# Tuning a nanobody against a Thermotogae thioesterase-like protein

The target was a fluoroacetyl-CoA-specific thioesterase-like domain-containing protein from Thermotogae, or possibly one domain of it.

Target sequence: MLDLERLRSLENSEFTQTVIPTDVSLRWSERYDVELLNLLSTSGLMKIVHSCGHNLISDFESDLLVSVVSETSVKHYSPILMEEELVINIRIVSVSDSAEVHFSGSVVQLGTEAGAFEFSRKFISVDFFRRAFGA

The binder was a nanobody of 115 residues.

Starting sequence: QVQLVESGGALVQPGGSLRLSCAASGFTVSNYYMRWYRQAPGKEREWVAGMLGRKGIPSYEDSVKGRFTISRDDARNTVYLQMNSLKPEDTAVYYCNVFVDRNYWGQGTQVTVSS

Modelled complex:
Amino acid sequence: MLDLERLRSLENSEFTQTVIPTDVSLRWSERYDVELLNLLSTSGLMKIVHSCGHNLISDFESDLLVSVVSETSVKHYSPILMEEELVINIRIVSVSDSAEVHFSGSVVQLGTEAGAFEFSRKFISVDFFRRAFGA
Amino acid sequence: QVQLVESGGALVQPGGSLRLSCAASGFTVSNYYMRWYRQAPGKEREWVAGMLGRKGIPSYEDSVKGRFTISRDDARNTVYLQMNSLKPEDTAVYYCNVFVDRNYWGQGTQVTVSS
């Protein structure tokens, strides 16, 4: 059972998480000449910030309850280097009555704000699916 | 019967260090968002630092980043605030806080940074 009151107690909380993007699947690689620049792709940035949001609410998940990203927006203001420290400033803006969690924040590298983001996560029951299709 | 008891507040010189403790009972600290707040005379109470959930994700107010470190001893059910490079502006009563079914606060511990 989701503890909505405890989840709501996180509203307006701010967090900083630091990531060093090393997984080559996150790299901007649409052309071989830009691949040599060793830059983080916008889709890689999305994956990173979505994971940071998940880390903040994963304790509310269970064998029966998971969360998924339902809406997302990322602004990629400037190049982000792979293998360099990336600082994710993330805030829980709101928690709705239906337990939809809205996140917003910014990403900073080498003292420069390189991006901004907003996204929502929703909790989904997996118990029905597991029981319907499990062996 | 949730209870929070802060300790470790003292008078220290600028540049000094202190470690505050928040001993918790009636709940398990690693299941919750544990927070430190402070209140200086004549000012509103302000958030200082927090530690979230089983993963122990730390967070800090901008003016304390790099100087303060929140940590936790799950075996003792206790949360700590290590305060380094203390400044006169850090002078306040420091409170431990948690939301379980409502907000709970400790009685506070006085930190005074003065020459």

Residues are numbered sequentially along each chain, not by an antibody scheme. The site on the target combined a hydrophobic patch of Leu10, Phe15 and Leu56, drawn from two helices and a strand, with polar neighbors including Glu5, Arg6, Ser13 and Asp59. All structures and binding outcomes here were computed, and none came from an assay.

Each step applied one or more swaps to the working design, the best binder found up to that point.

## 1. Leu52→Lys + Arg54→Phe + Phe99→Tyr

In the binder's CDR2, Leu52 rested on the target's hydrophobic patch and Arg54 formed a salt bridge with target Asp59. In CDR3, Phe99 lay against target Glu5, Arg6 and Ser9. Carrying these swaps, the binder was predicted to attach far less firmly, and the starting design was retained.

No reliable pose emerged. Burying a lysine and removing a salt bridge were both plausible costs, but their effects could not be separated.

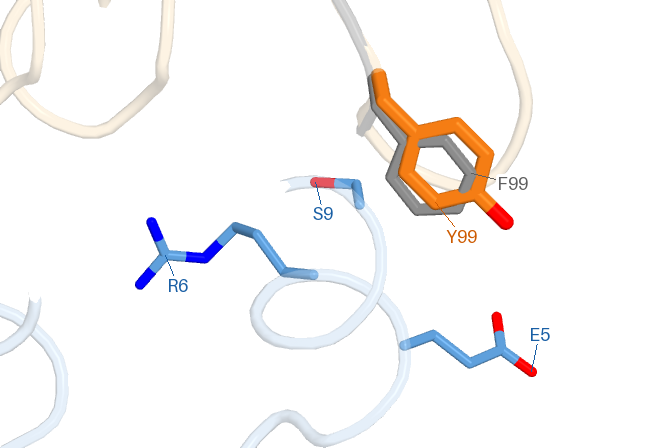
Phe99→Tyr laid onto the earlier pose, with the old side chain gray, the new one orange, and target Glu5, Arg6 and Ser9 blue. Here and below, any dashes link polar atoms that lie close in one sampled model; the text goes by what most predictions agree on, which may be fewer bonds.

## 2. Tyr32→Leu + Tyr33→Leu + Ile57→Leu

In CDR1, Tyr32 touched target Arg6, and Tyr33 covered target Leu10, Ser13 and Phe15. Ile57 of CDR2 met target Phe15, Gln17, Asn55 and Leu56. When the binder took on three leucines, its predicted engagement was severely impaired, and they were dropped.

The variant could not be placed with confidence. Leucine is hydrophobic too, so side-chain shape probably mattered, though no single swap could be blamed.

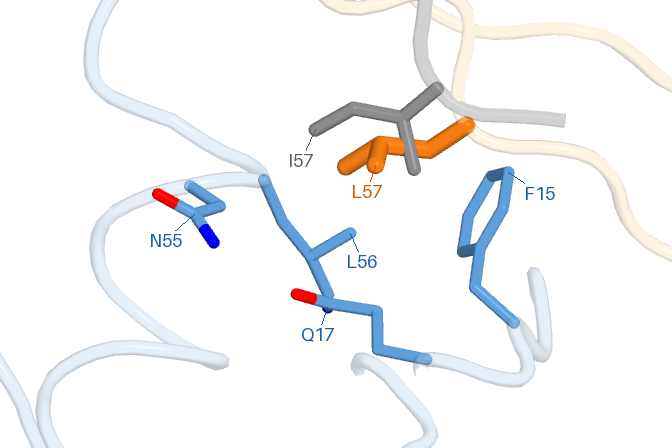
Ile57→Leu beside target Phe15, Gln17, Asn55 and Leu56.

## 3. Asn31→Asp

Asn31 in CDR1 made a backbone hydrogen bond to target Arg6. The swap was predicted to favor binding, and it entered the working design.

Asp31 only grazed that arginine, and binder Lys55 lost its hydrogen bond to target Asn55, so direct contacts did not explain the gain. Longer-range attraction between the new carboxylate and the arginine may have helped.

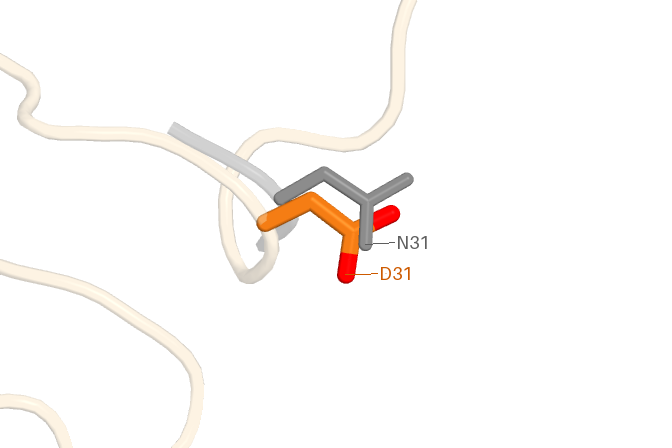
Asn31→Asp, with no target residue near enough to be drawn.

## 4. Val100→Glu

Val100 in CDR3 made glancing contact with target Asp3 and Arg6. With glutamate in place, the binder underperformed the working design in the predictions, so valine stayed.

Glu100 brushed the same residues, leaving the loss unexplained. With both an acid and a base nearby, a new charge could have met repulsion as well as attraction.

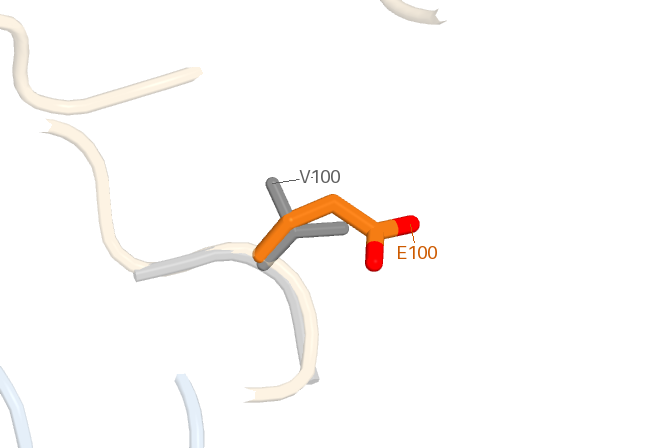
Val100→Glu, with no target residue within drawing range.

## 5. Tyr33→Phe

Binder Tyr33 lay across target Leu10, Ser13 and Phe15. Carrying phenylalanine, the binder was predicted to bind far worse than the working design, and the swap was discarded.

No dependable pose remained. Only a hydroxyl had been removed, which suggested that this position needed a polar tip on its ring, perhaps to face target Ser13.

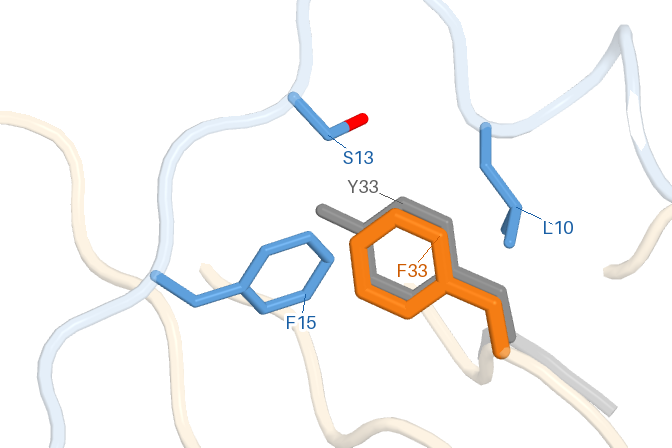
Tyr33→Phe with target Leu10, Ser13 and Phe15.

## 6. Leu52→Phe

Binder Leu52 sat against target Leu10, Phe15 and Leu56. Under this swap, the modelled interface became much weaker, and leucine was kept.

The binder had no convincing placement. Phenylalanine matched the patch's greasy character, but its larger, rigid ring probably did not fit the space.

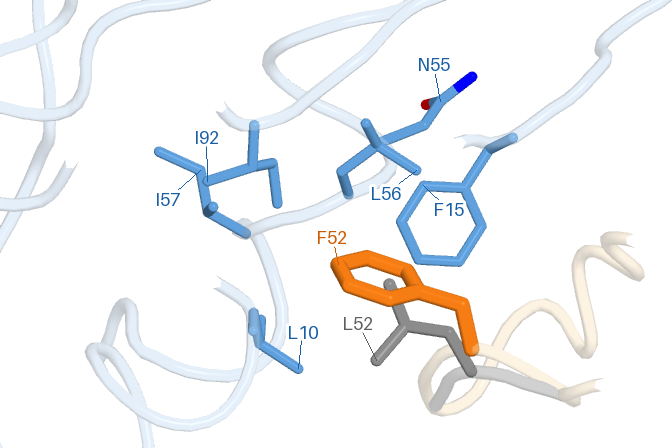
Leu52→Phe laid onto the earlier pose, among target residues including Leu10, Phe15, Asn55 and Leu56.

## 7. Arg54→Asp

Binder Arg54 held target Asp59 through packing, a backbone hydrogen bond and a salt bridge. Carrying aspartate, the binder was expected to attach far less firmly, so the swap was rejected.

Its pose was uncertain. Reversing the charge likely turned an attractive pair into two acids repelling each other.

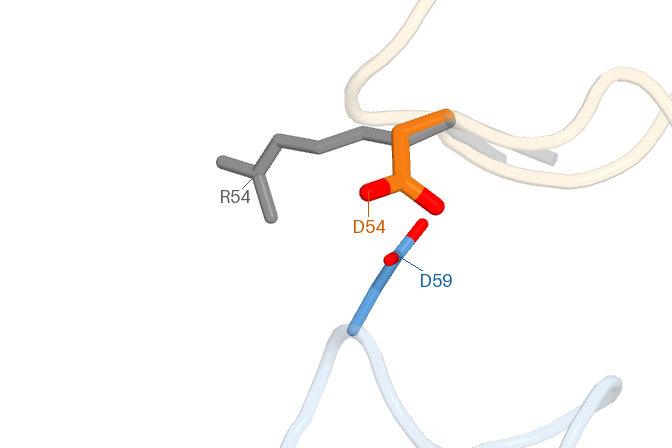
Arg54→Asp laid onto the earlier pose beside target Asp59.

## 8. Tyr33→Asn

The ring of binder Tyr33 spanned target Leu10, Ser13 and Phe15. When the binder took on asparagine, its computed engagement was greatly impaired, and tyrosine remained.

No trustworthy arrangement was found. Asparagine can hydrogen-bond but offers little packing surface. Together with step 5, this implied that neither polarity nor a ring was enough alone.

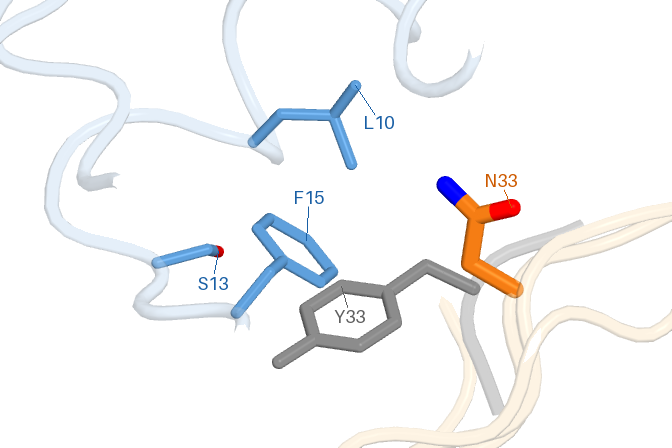
Tyr33→Asn with target Leu10, Ser13 and Phe15.

## 9. Pro58→Leu

Pro58 in CDR2 lightly touched Phe15 and Thr16 on the target's strand. Leucine here was predicted to favor binding, and it joined Asp31 in the working design.

Leu58 formed a backbone-to-backbone hydrogen bond with target Thr16. Proline lacks an amide hydrogen and restricts the main chain, so replacing it with a suitable residue may have allowed this pairing.

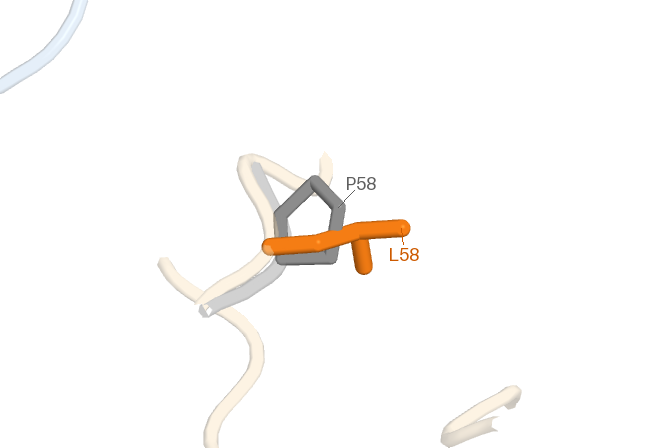
Pro58→Leu, with no target residue close enough to appear.

## 10. Phe99→Tyr

Binder Phe99 leaned on target Glu5, Arg6 and Ser9. With tyrosine in place, the binder was predicted to underperform the working design, which kept phenylalanine.

Tyr99 touched the same residues and gained no hydrogen bond. The contacts offered no clear reason for the decline.

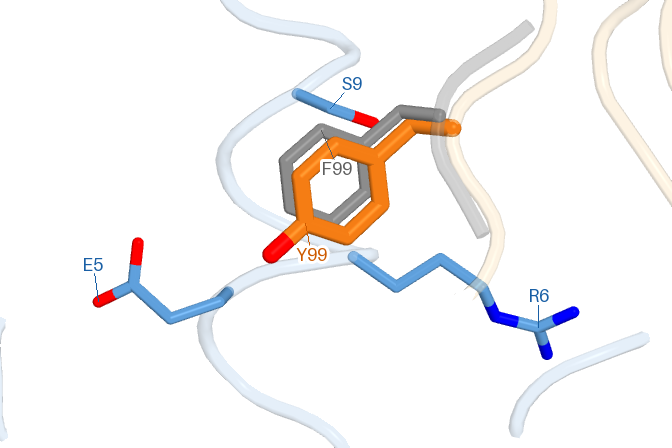
Phe99→Tyr beside target Glu5, Arg6 and Ser9.

## 11. Arg54→Lys + Phe99→Tyr + Val100→Glu

On the binder, Arg54 was paired with target Asp59, Phe99 lay on target Glu5, Arg6 and Ser9, and Val100 skimmed target Asp3 and Arg6. Carrying all three swaps, the binder was predicted to bind better than the working design and replaced it.

Lys54 scarcely reached target Asp59, while Tyr99 and Glu100 kept their predecessors' contacts. Elsewhere, binder Tyr33 gained a hydrogen bond to target Ser13, binder Arg35 gained one to the backbone of target Ser9, and framework Trp47 settled against target Ser13. Binder Ser59 lost a hydrogen bond to the backbone of target Glu14.

Two of these swaps had been unfavorable alone, and Arg54→Lys was never tried by itself. The gain therefore belonged to the combination, which may have seated the binder a little differently.

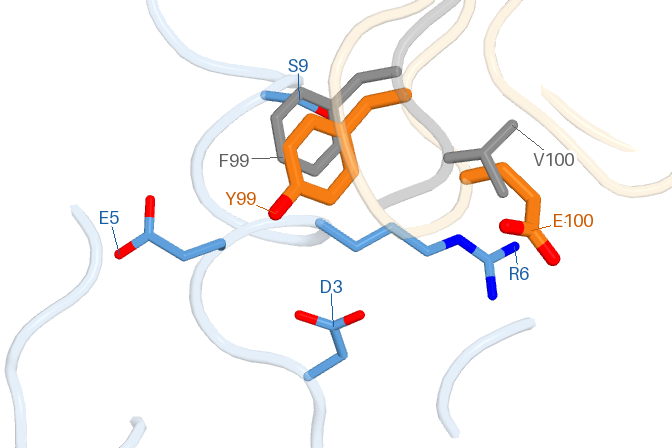
Phe99→Tyr + Val100→Glu with target Asp3, Glu5, Arg6 and Ser9.

## 12. Leu58→Val

Binder Leu58 shared a main-chain hydrogen bond with target Thr16. Under this swap, the predicted interface became weaker, so leucine stayed.

Val58 only grazed target Phe15 and Thr16. Binder Lys54 and Ser59 picked up contacts with target Asp59 and Glu14, respectively, but those just gained by binder Tyr33, Arg35 and Trp47 disappeared. Valine branches next to the backbone, which may have disturbed the pairing.

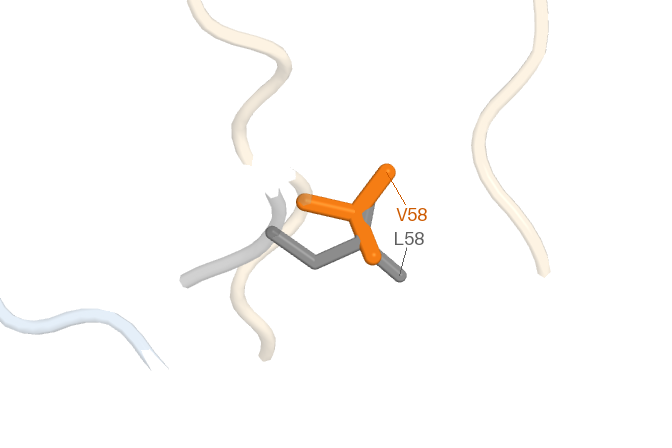
Leu58→Val, with no target residue near enough to be drawn.

## 13. Tyr32→Leu + Tyr33→Leu + Leu52→Met

Binder Tyr32 touched target Arg6, while binder Tyr33 and Leu52 shared the hydrophobic patch, with Tyr33 also bonded to target Ser13. Carrying these swaps, the binder was predicted to attach much less firmly, and none was kept.

No reliable pose was obtained. Losing Tyr33 was a likely contributor, given steps 5 and 8, but the other swaps could not be judged separately.

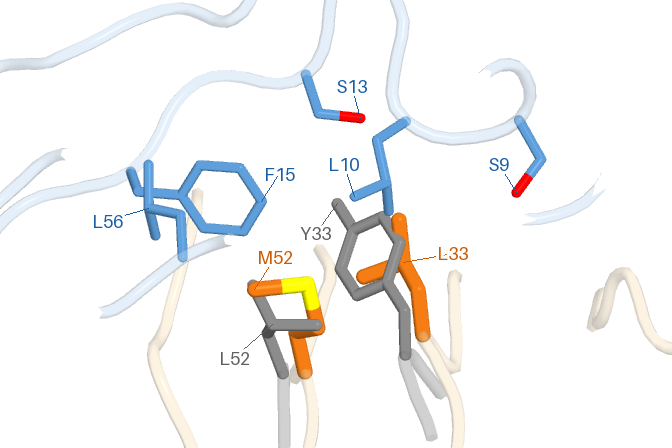
Tyr33→Leu + Leu52→Met with target Ser9, Leu10, Ser13, Phe15 and Leu56.

## 14. Glu100→Gln

Binder Glu100 was in faint contact with target Asp3 and Arg6. When the binder took on glutamine, its predicted engagement was impaired, and glutamate was retained.

Gln100 brushed only target Arg6, and binder Ser59 regained its bond to the backbone of target Glu14. The charge may have helped near the arginine in this design, although step 4 showed that glutamate was not always preferred.

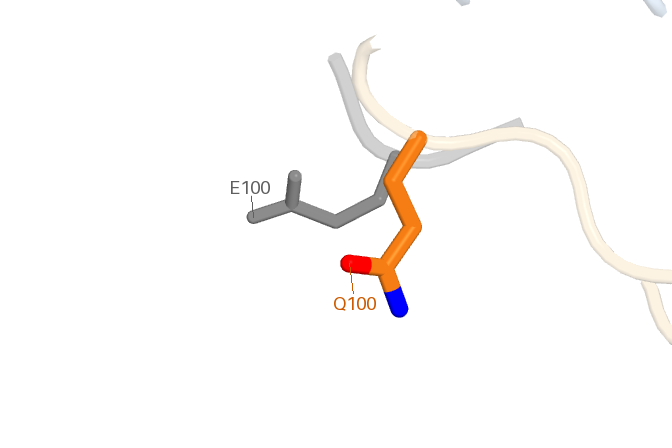
Glu100→Gln, with no target residue within drawing range.

## 15. Ser59→Thr

Ser59 in CDR2 rested against target Phe15. Threonine here was predicted to strongly disfavor binding and was not carried forward.

The variant could not be confidently positioned. There may have been no room for an extra methyl group beside the target's ring.

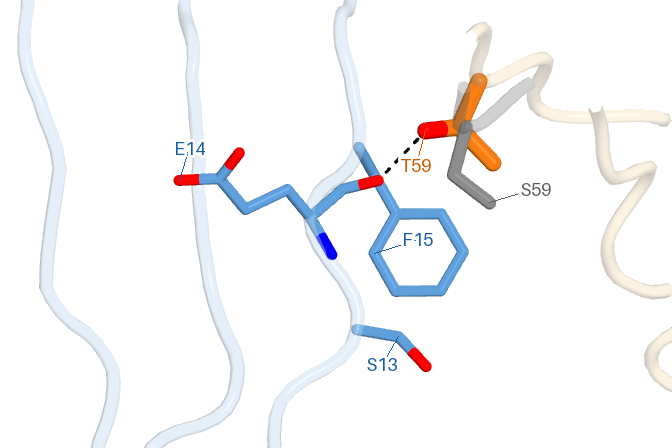
Ser59→Thr with target Ser13, Glu14 and Phe15.

## 16. Leu58→Tyr

The backbone of binder Leu58 was paired with that of target Thr16. With tyrosine in place, the binder was computed to fall far short of the working design, which stood unchanged.

Tyr58 lost that bond and merely skimmed target Phe15 and Thr16. Target Ser13 lost its hydrogen bond with binder Tyr33 and its contact with Trp47 of the framework. Binder Lys54 and Ser59 gained hydrogen bonds, and binder Asp62 no longer sat near the like-charged target Glu14, but these changes did not compensate. The bulky ring probably shifted the binder's seating.

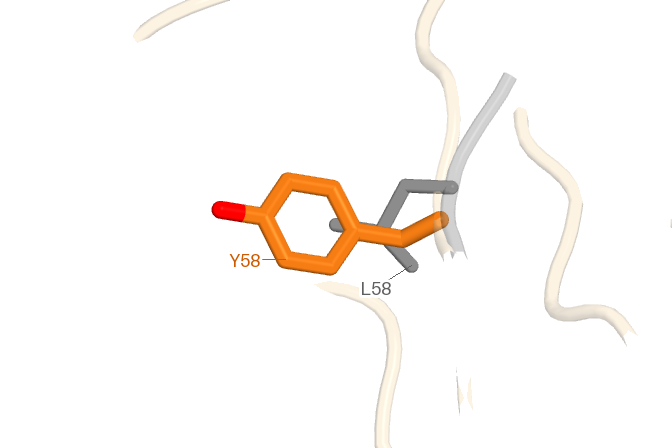
Leu58→Tyr, with no target residue close enough to appear.

## 17. Gly53→Arg

Gly53 in CDR2 only just reached target Asp59. Carrying arginine, the binder was predicted to bind far worse than the working design, so glycine remained.

No credible pose resulted, despite the nearby opposite charge. The loop may have needed glycine's small size or its backbone freedom.

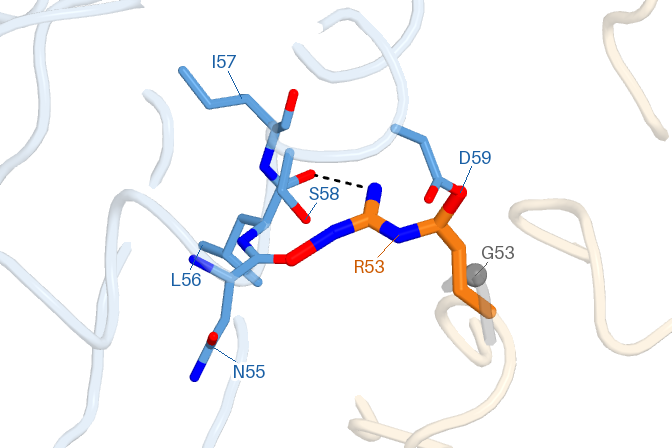
Gly53→Arg with target Asn55, Leu56, Ile57, Ser58 and Asp59.

## The resulting design

The best design was the one from step 11, carrying Asn31→Asp + Arg54→Lys + Pro58→Leu + Phe99→Tyr + Val100→Glu. It was predicted to bind far better than the start, and its interface was modelled with moderate confidence.

Final sequence: QVQLVESGGALVQPGGSLRLSCAASGFTVSDYYMRWYRQAPGKEREWVAGMLGKKGILSYEDSVKGRFTISRDDARNTVYLQMNSLKPEDTAVYYCNVYEDRNYWGQGTQVTVSS

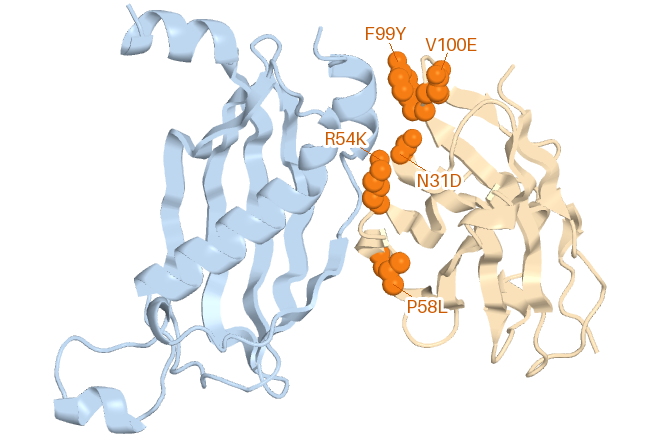
The final complex, with the target pale blue, the binder pale orange, and side chains differing from the start as orange spheres.

## What this target wants from a binder

The predictions favored a close fit over target Leu10, Phe15 and Leu56, supplied by binder Tyr33, Leu52, Ile57 and Ser59. Position 33 appeared to need both ring and hydroxyl, 52 a medium aliphatic side chain, and 59 a small one. Binder Ile57 was never varied alone. At 58, only leucine among the residues tried paired with the backbone of target Thr16.

Around this core, the predictions favored an acid at binder position 31, near target Arg6, and a base at 54, near target Asp59. Binder Tyr99 and Glu100 were favored when introduced together with Lys54, but not singly.

They disfavored added bulk at binder positions 52, 53 and 59, an acid at 54, valine or tyrosine at 58, and every replacement tried for Tyr33.